Antibody mutations against an ANR family transcriptional regulator

The target was an ANR family transcriptional regulator from Pasteurellaceae.

Target sequence: MNDELAAISASYAQHNRYQHYAEKAVEAERKGNYKEAQDHWEVAKLSAKKTANRDWAEQRAEFCKRMHNKPF

Starting antibody Fv, with heavy (HC) and light (LC) chains each numbered sequentially: VH: QVQLVQSGAEVKKPGASVKVSCKASGYTFTDYFIEWVRQAPRQGLEWMGEILPKNGVTRLNQKFKDRVTMTRDTSTSTVYMELSSLRSEDTAVYYCARFDWLFALDYWGQGTLVTVSS VL: DIVMTQTPLSLSVTPGQPASISCRSSQYLGDGDGDTELYWYLHKPGQPPQLLIYEASNRASGVPDRFSGSGSGTDFTLKISRVEAEDVGVYYCMQMLKHPITFGGGTKVEIK

Here is the predicted structure of the unmutated complex.
């Protein structure tokens, strides 16, 4: 599990700005800080040159938004 | 037309703080990072950090991390850079610049001279 | 930090003559997709810096074709085929591959 996440993170390392914000977003998700994670995924999306990275960041931002807005 | 207009020159004593503003116009302010770069006399350009105005997320050069704060006000399309605990080596022209993912730092402010002297 | 080394520190050029500026990075600047994260700026007296070349070899909009960038990996060159009076200023290379963003030390170009 952690090795697979590390490999995914390494595959995105080619864009320093994207990598930084994506890693911050992942860190926030792991802590359950979903608003912070959403904010960093939105920044990562705007930092991405590749369509695959933009789409991934957008998907994660939407996931984090739903988690933050959970009823209760 | 994209334009970044910075606040005027400042003279400060060592130990004080300075806050430089950068007002943006001519584009969607919240969609582009603003970078801060400085140039000391007879020196090159040095990157200080960046902010995304949409949500205020920043990344700072570790050299300045404890002394620099970057903020924004989306209602006035303005970003701010504050440098504290000023030293004489902080005397420089401070620039804001817009980041574009293809063109990098494509539009720059006019620069703000900050002089730190006793 | 990626160190960017420019040579020469200054050039004094007769109008109409060529100029060449070298920039060397301490690390490979390719991003794995074939893009080179190397940029050239001109800082003219009394003006903010302006972008000349993006991704090592592409001229920015409005930049005359007498400016050209070349190189890859760690060694990069900016050439001005015929220097004009309006080209006076300090030229900087910049890398965007890794934070902190870093600049070369600058090359001052003057007219004799």
């Amino acid at each position: 599990m952690n090795d697979e996440l590390a490999a995914i993170s390494a595959s995105y390392a080619q864009h320093n700005r994207y990598q930084h914000y994506a890693e911050k977003a992942v860190e926030a998700e792991r802590k359950g800080n979903y608003k912070e994670a959403q904010d960093h995924w939105e920044v990562a999306k705007l930092s991405a040159k590749k369509t695959a990275n933009r789409d991934w960041a957008e998907q994660r931002a939407e996931f984090c938004k739903r988690m933050h807005n959970k009823p209760f | 037309q994209v334009q970044l207009v910075q606040s005027g020159a400042e003279v400060k004593k060592p130990g004080a703080s300075v806050k430089v503003s950068c007002k943006a116009s001519g584009y969607t302010f919240t969609d582009y990072f603003i970078e801060w770069v400085r140039q000391a006399p007879r020196q090159g350009l040095e990157w200080m950090g960046e902010i995304l105005p949409k949500n205020g997320v920043t990344r700072l050069n570790q050299k300045f991390k404890d002394r620099v704060t970057m903020t924004r006000d989306t209602s006035t399309s303005t970003v701010y850079m504050e440098l504290s605990s000023l030293r004489s080596e902080d005397t420089a022209v401070y620039y804001c610049a817009r980041f574009d993912w293809l063109f990098a730092l494509d539009y720059w402010g006019q620069g703000t001279l900050v002089t730190v002297s006793s | 930090d990626i160190v960017m080394t420019q040579t020469p520190l200054s050039l004094s050029v007769t109008p109409g003559q060529p100029a060449s500026i070298s920039c060397r990075s301490s690390q490979y600047l390719g991003d794995g997709d074939g893009d080179t994260e190397l940029y050239w700026y001109l800082h003219k007296p009394g003006q903010p810096p302006q972008l000349l070349i993006y991704e090592a070899s592409n001229r920015a909009s409005g930049v005359p074709d007498r400016f050209s960038g070349s190189g890859s990996g760690t060694d990069f060159t900016l050439k001005i085929s015929r220097v004009e009076a309006e080209d006076v200023g300090v030229y900087y290379c910049m890398q965007m591959l890794k934070h902190p963003i870093t600049f070369g030390g600058g090359t001052k170009v003057e007219i004799k």

Every structure and outcome here was predicted, and none was measured.

As for LC Gly30 to Val, the antibody was predicted to bind about as well as the starting design, which remained the parent. Glycine had no lasting target contact and valine only grazed target Ala13. New salt bridges from LC Asp31 and Asp35 to target Lys49 brought no evident benefit.

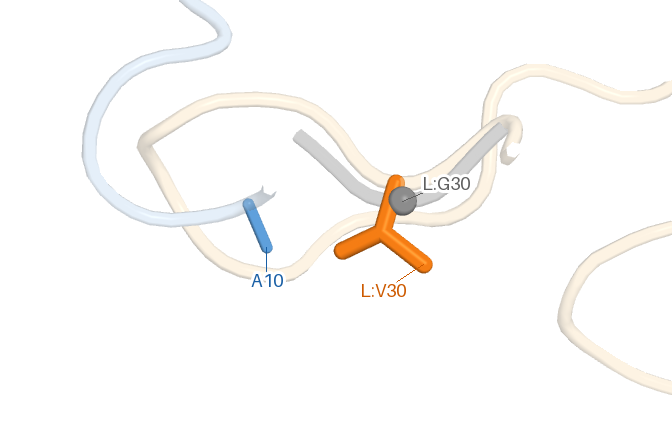
LC Gly30 to Val near target Ala10, with the parent overlaid on the new pose, the old residue gray, the new orange and the target blue. Here and below, any dashes link polar atoms that lie close in one sampled model; the discussion ignores those that don't recur across predictions.

Against the target, LC Lys98 to Thr with LC His99 to Ala made for essentially unchanged predicted binding, and neither was kept. Packing at LC position 98 moved from target Asn16 to His15. Alanine gave up histidine's hydrogen bond to target Asn16 and its packing on Arg17, suggesting that these contacts were dispensable here.

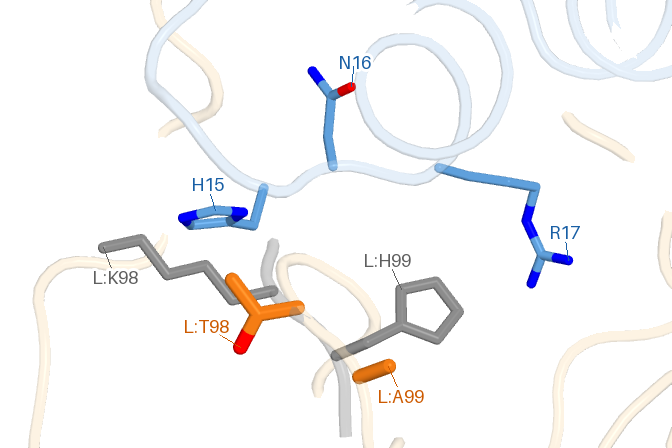
LC Lys98 to Thr and His99 to Ala beside target His15, Asn16 and Arg17.

Grafting HC Thr58 to Ile onto the parent left its modelled grip much the same, so the parent stood. Both side chains merely brushed target Tyr21, probably leaving the added hydrophobic surface little to do.

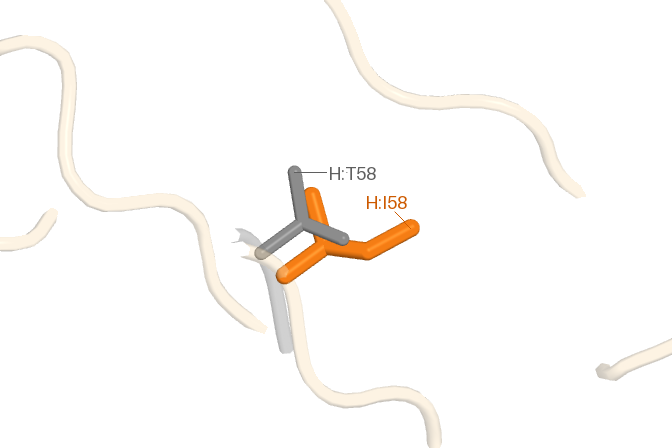
HC Thr58 to Ile, with no target residue close enough to draw.

With HC Phe99 to Tyr and LC Asp35 to Thr, predicted binding ended up about where it had been, and both were dropped. Either aromatic ring lay against target Arg17, while threonine lost only a marginal contact with target Lys49.

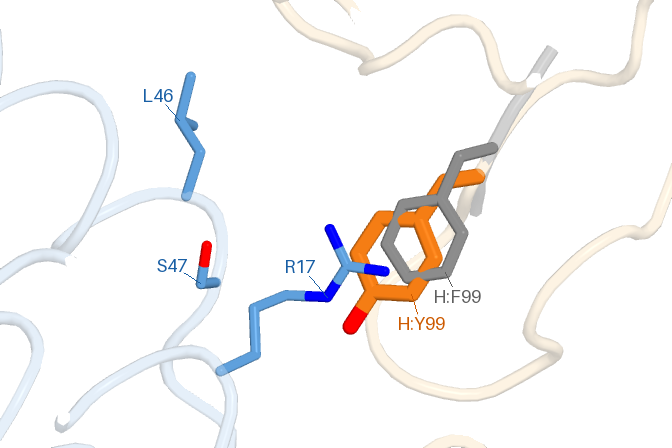
HC Phe99 to Tyr beside target Arg17, Leu46 and Ser47.

HC Trp101 to Arg with LC Gly32 to Arg made for a better predicted binder, which became the parent. Tryptophan had rested on target Lys49, whereas HC Arg101 packed against target Ser47 and Ala48 and hydrogen-bonded to the Ala48 backbone. Exposed carbonyls at a helix end can suit arginine, perhaps offsetting the like charge of nearby target Arg54. LC Arg32 reached target Ala13 and hydrogen-bonded to His15, where glycine had only skimmed Gln14. Either mutation could have contributed.

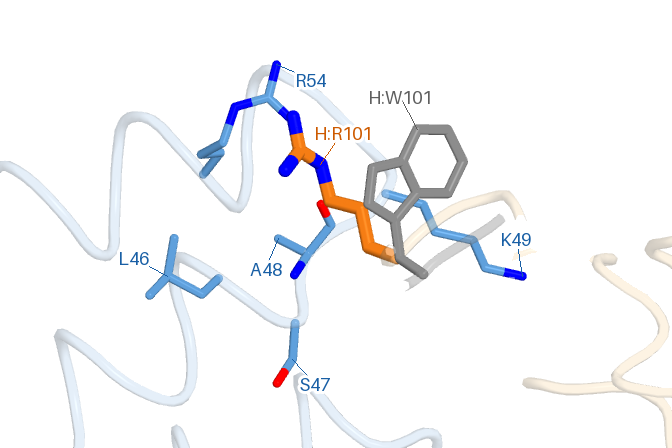
HC Trp101 to Arg among target Leu46, Ser47, Ala48, Lys49 and Arg54.

Adding LC Gly30 to Gln and LC Leu97 to Gln left the computed grip about the same, and the parent stayed. LC position 30 traded a backbone hydrogen bond with target Gln14 for packing on Tyr12, while LC position 97 lost its packing on target Gln14. Gains and losses may have cancelled.

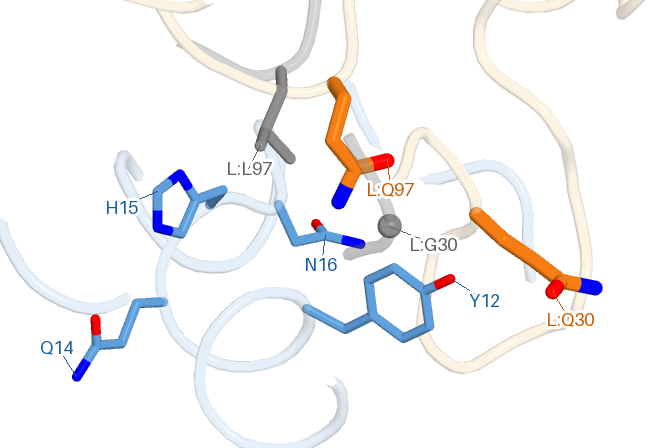
LC Gly30 to Gln and Leu97 to Gln near target Tyr12, Gln14, His15 and Asn16.

As for HC Leu52 to Phe with HC Arg59 to Gln, the mutant was predicted to bind far better and became the parent. Phenylalanine kept leucine's contacts with target Val43 and Leu46 and extended to Glu42. Glutamine preserved the hydrogen bond to target His20 without arginine's charge. Nearby, HC Asn55 gained a hydrogen bond to target Glu42. Fuller packing and less positive charge beside a basic target helix were both plausible causes.

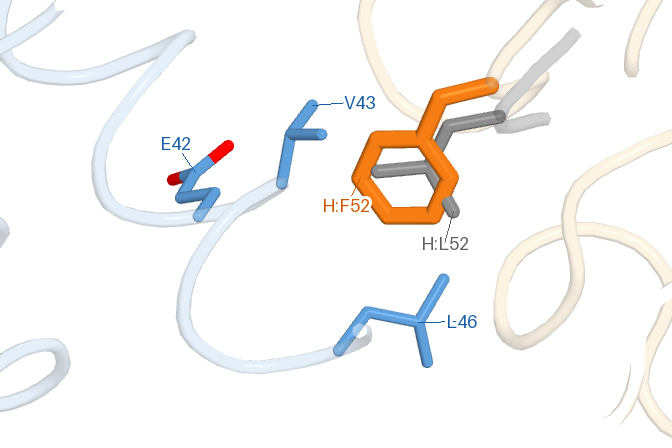
HC Leu52 to Phe beside target Glu42, Val43 and Leu46.

Against the target, HC Gln59 to Arg with LC Tyr28 to Ser made for a far worse predicted binder, which was discarded. The restored arginine lay against target His20 and Tyr21 without glutamine's hydrogen bond, and serine lost tyrosine's packing on target Tyr12. The bond from HC Asn55 to target Glu42 also disappeared. This mutant alone could not apportion the loss.

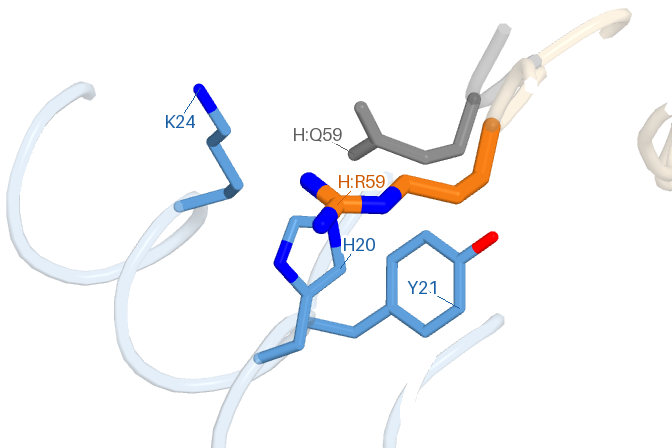
HC Gln59 to Arg beside target His20, Tyr21 and Lys24.

Grafting LC Arg32 to Ser onto the parent left its predicted grip roughly unchanged, and arginine stayed. Serine replaced backbone hydrogen bonds to target Ala13 and His15 with bonds to Asn16 and Gln19. Arginine thus seemed unnecessary here, although glycine itself was not retested.

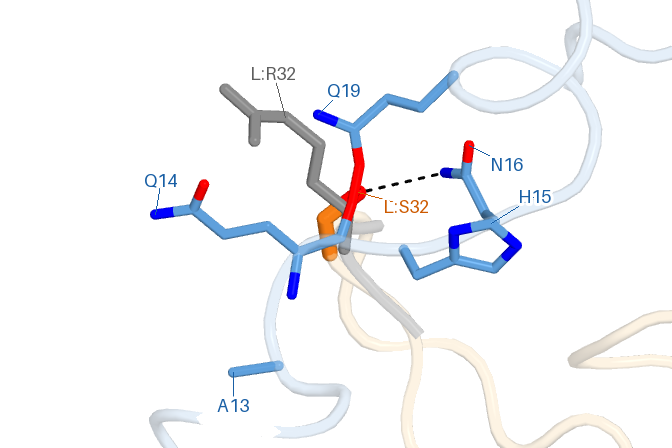
LC Arg32 to Ser near target Ala13, Gln14, His15, Asn16 and Gln19.

With LC Gln27 to Leu and LC Asp31 to Val, modelled binding ended up worse, and neither was kept. LC position 27 remained peripheral, and valine packed on target Asn16 as aspartate had, but LC Asp33 lost its hydrogen bond to that residue. Removing an acidic side chain may have unsettled this polar loop, though the mutations were not tested separately.

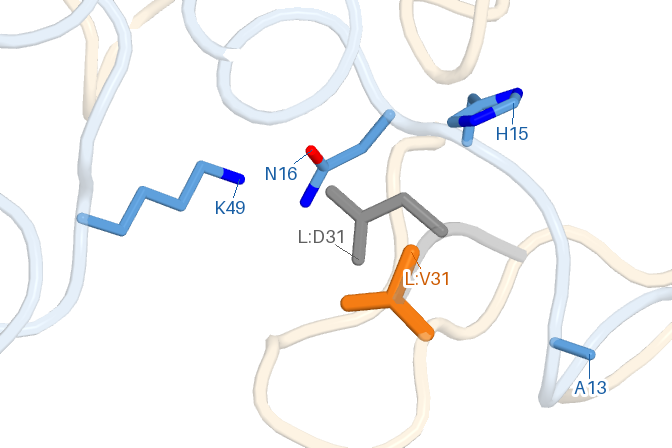
LC Asp31 to Val near target Ala13, His15, Asn16 and Lys49.

HC Phe52 to Asn made for a worse predicted binder, so phenylalanine stayed. The ring had covered target Glu42, Val43 and Leu46, a patch that the small, polar asparagine scarcely reached. A new salt bridge from HC Lys54 to target Glu42 apparently could not replace the hydrophobic packing.

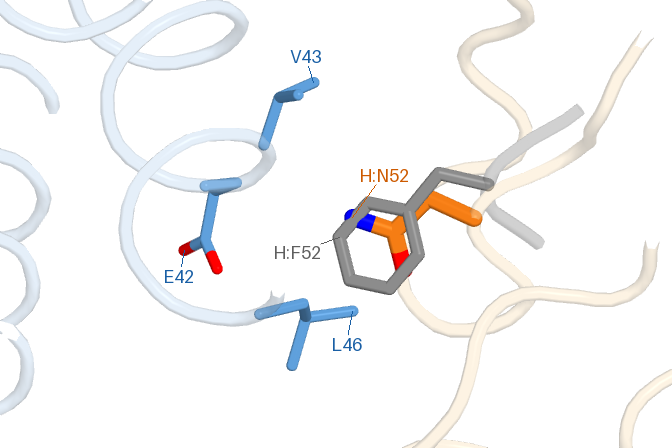
HC Phe52 to Asn beside target Glu42, Val43 and Leu46.

Introducing HC Glu50 to Asp loosened the computed grip, and glutamate was retained. Aspartate kept the salt bridge to target Arg17 but lost the hydrogen bond to Tyr21, and LC His99 lost its bond to target Arg17. Since the charge was the same, the shorter reach was the likely problem.

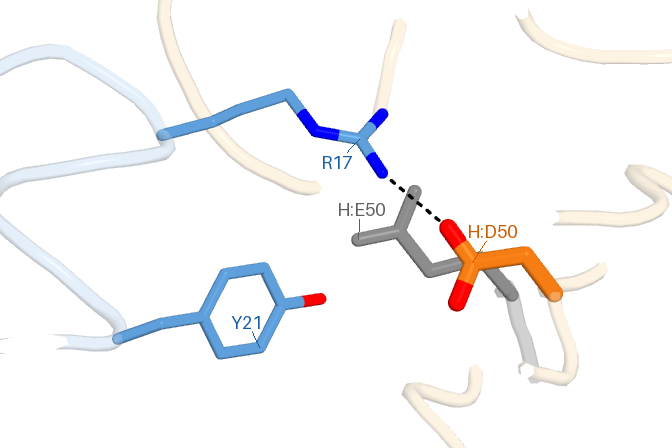
HC Glu50 to Asp beside target Arg17 and Tyr21.

As for LC Lys98 to Tyr, the mutant was predicted to bind worse and was set aside. Lysine had packed on target His15, and tyrosine spread across Gln14, His15 and Asn16. However, LC Asp31, Arg32 and Met96 lost packing contacts, so the bulky ring may have gained its place at its neighbours' expense.

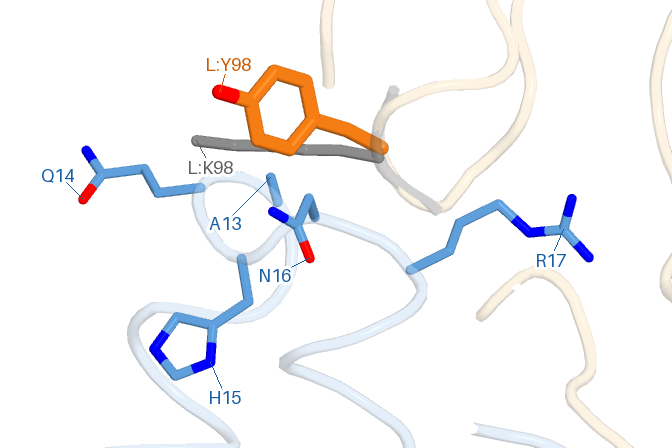
LC Lys98 to Tyr near target Ala13 through Arg17, with the parent overlaid on the new pose.

Against the target, HC Asp31 to Trp made for about the same predicted binding and was not kept. Both residues only skirted target Leu46. LC Asp33 lost its salt bridge to target Lys50, which suggested that this pairing mattered little.

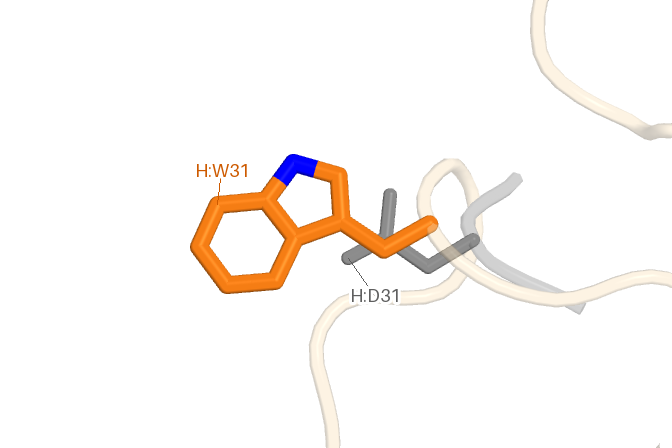
HC Asp31 to Trp, with no target residue near enough to show.

Grafting HC Phe33 to Gln onto the parent improved its modelled grip, giving a new parent. Phenylalanine had packed against target Tyr21, Val43 and Leu46. Glutamine kept the Leu46 contact and hydrogen-bonded to target Arg17 and Tyr21, while HC Arg101 gained a bond to the target Lys45 backbone. The amide probably satisfied polar groups that the ring could only cover.

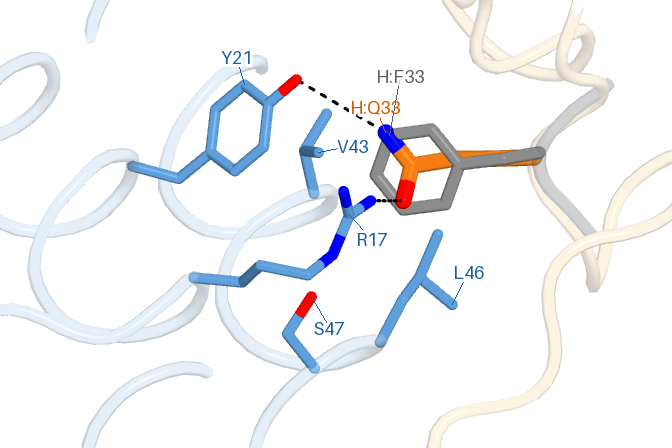
HC Phe33 to Gln among target Arg17, Tyr21, Val43, Leu46 and Ser47.

With HC Asp31 to Trp and LC Arg32 to His, expected binding ended up much as before, and the parent stood. Tryptophan again hardly met target Leu46. Histidine added contacts with target Ala13, Gln14 and His15 to arginine's packing on Gln19, but the contacts did not explain why this brought no gain.

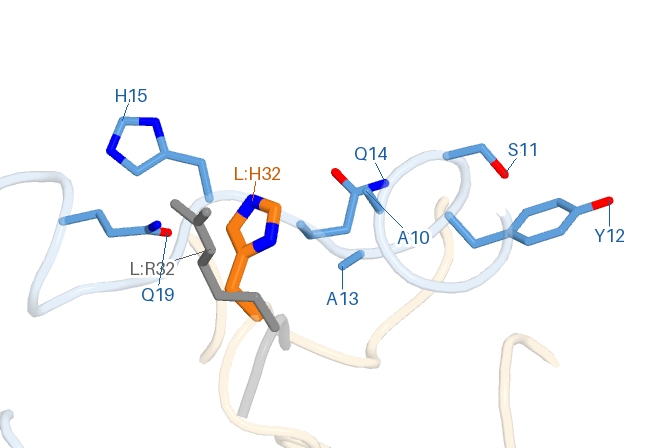
LC Arg32 to His near target Ala10 through His15 and Gln19.

LC Tyr28 to Ser alone made for essentially unchanged predicted binding, and tyrosine stayed. In this parent tyrosine only grazed target Ser11 and Gln14, and serine remained similarly marginal. This pointed toward HC Gln59 to Arg as the cause of the earlier large loss, although LC Tyr28 had been more engaged in that parent.

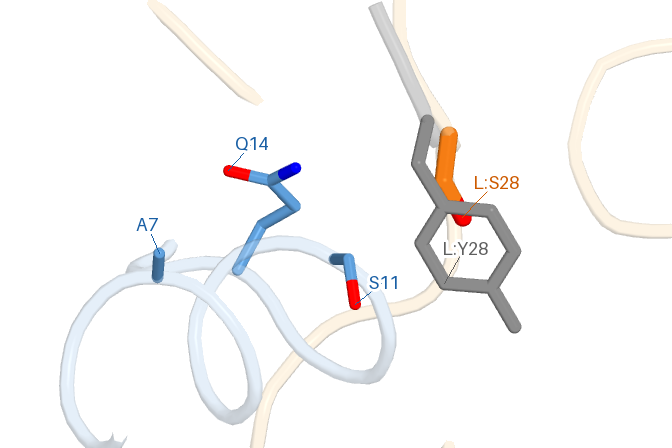
LC Tyr28 to Ser near target Ala7, Ser11 and Gln14.

The best design carried HC Phe33 to Gln, Leu52 to Phe, Arg59 to Gln and Trp101 to Arg, together with LC Gly32 to Arg. It was predicted to bind far better than the start, with a confidently modelled interface.

Final sequence: VH: QVQLVQSGAEVKKPGASVKVSCKASGYTFTDYQIEWVRQAPRQGLEWMGEIFPKNGVTQLNQKFKDRVTMTRDTSTSTVYMELSSLRSEDTAVYYCARFDRLFALDYWGQGTLVTVSS VL: DIVMTQTPLSLSVTPGQPASISCRSSQYLGDRDGDTELYWYLHKPGQPPQLLIYEASNRASGVPDRFSGSGSGTDFTLKISRVEAEDVGVYYCMQMLKHPITFGGGTKVEIK

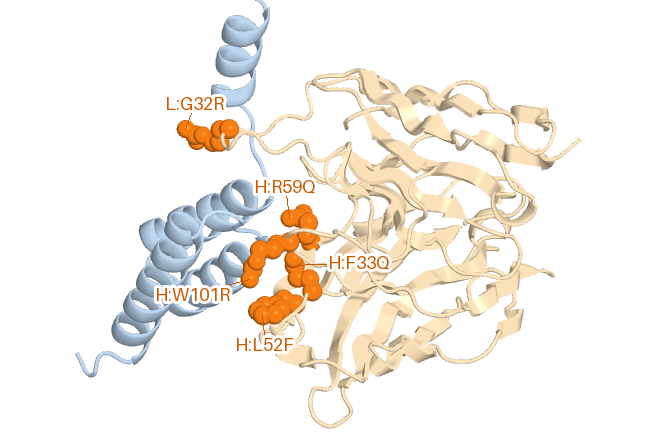
The final complex, with the target pale blue, the antibody pale orange and side chains that differ from the start as orange spheres.

Overall, the predictions favored a polar network around target Arg17 and Tyr21: glutamine at HC position 33 and the full reach of glutamate at HC position 50, alongside a salt bridge from HC Glu35 and an aromatic ring at HC position 99. Over target Glu42, Val43 and Leu46, they favored a large hydrophobic side chain at HC position 52. Paired mutations also supported, less directly, a neutral hydrogen-bonding residue at HC position 59 facing target His20, and arginine at HC position 101 against the target backbone around Leu46. LC Glu37 and Glu55 paired with target Lys49 in both the starting and final designs but were never varied.

The predictions argued against a small polar residue at HC position 52, a shorter acid at HC position 50 and tyrosine at LC position 98. They also disfavored making LC positions 27 and 31 hydrophobic together, and probably arginine at HC position 59. Extra hydrophobic bulk at the fringe, as at HC positions 31 and 58 or LC position 30, brought no predicted gain.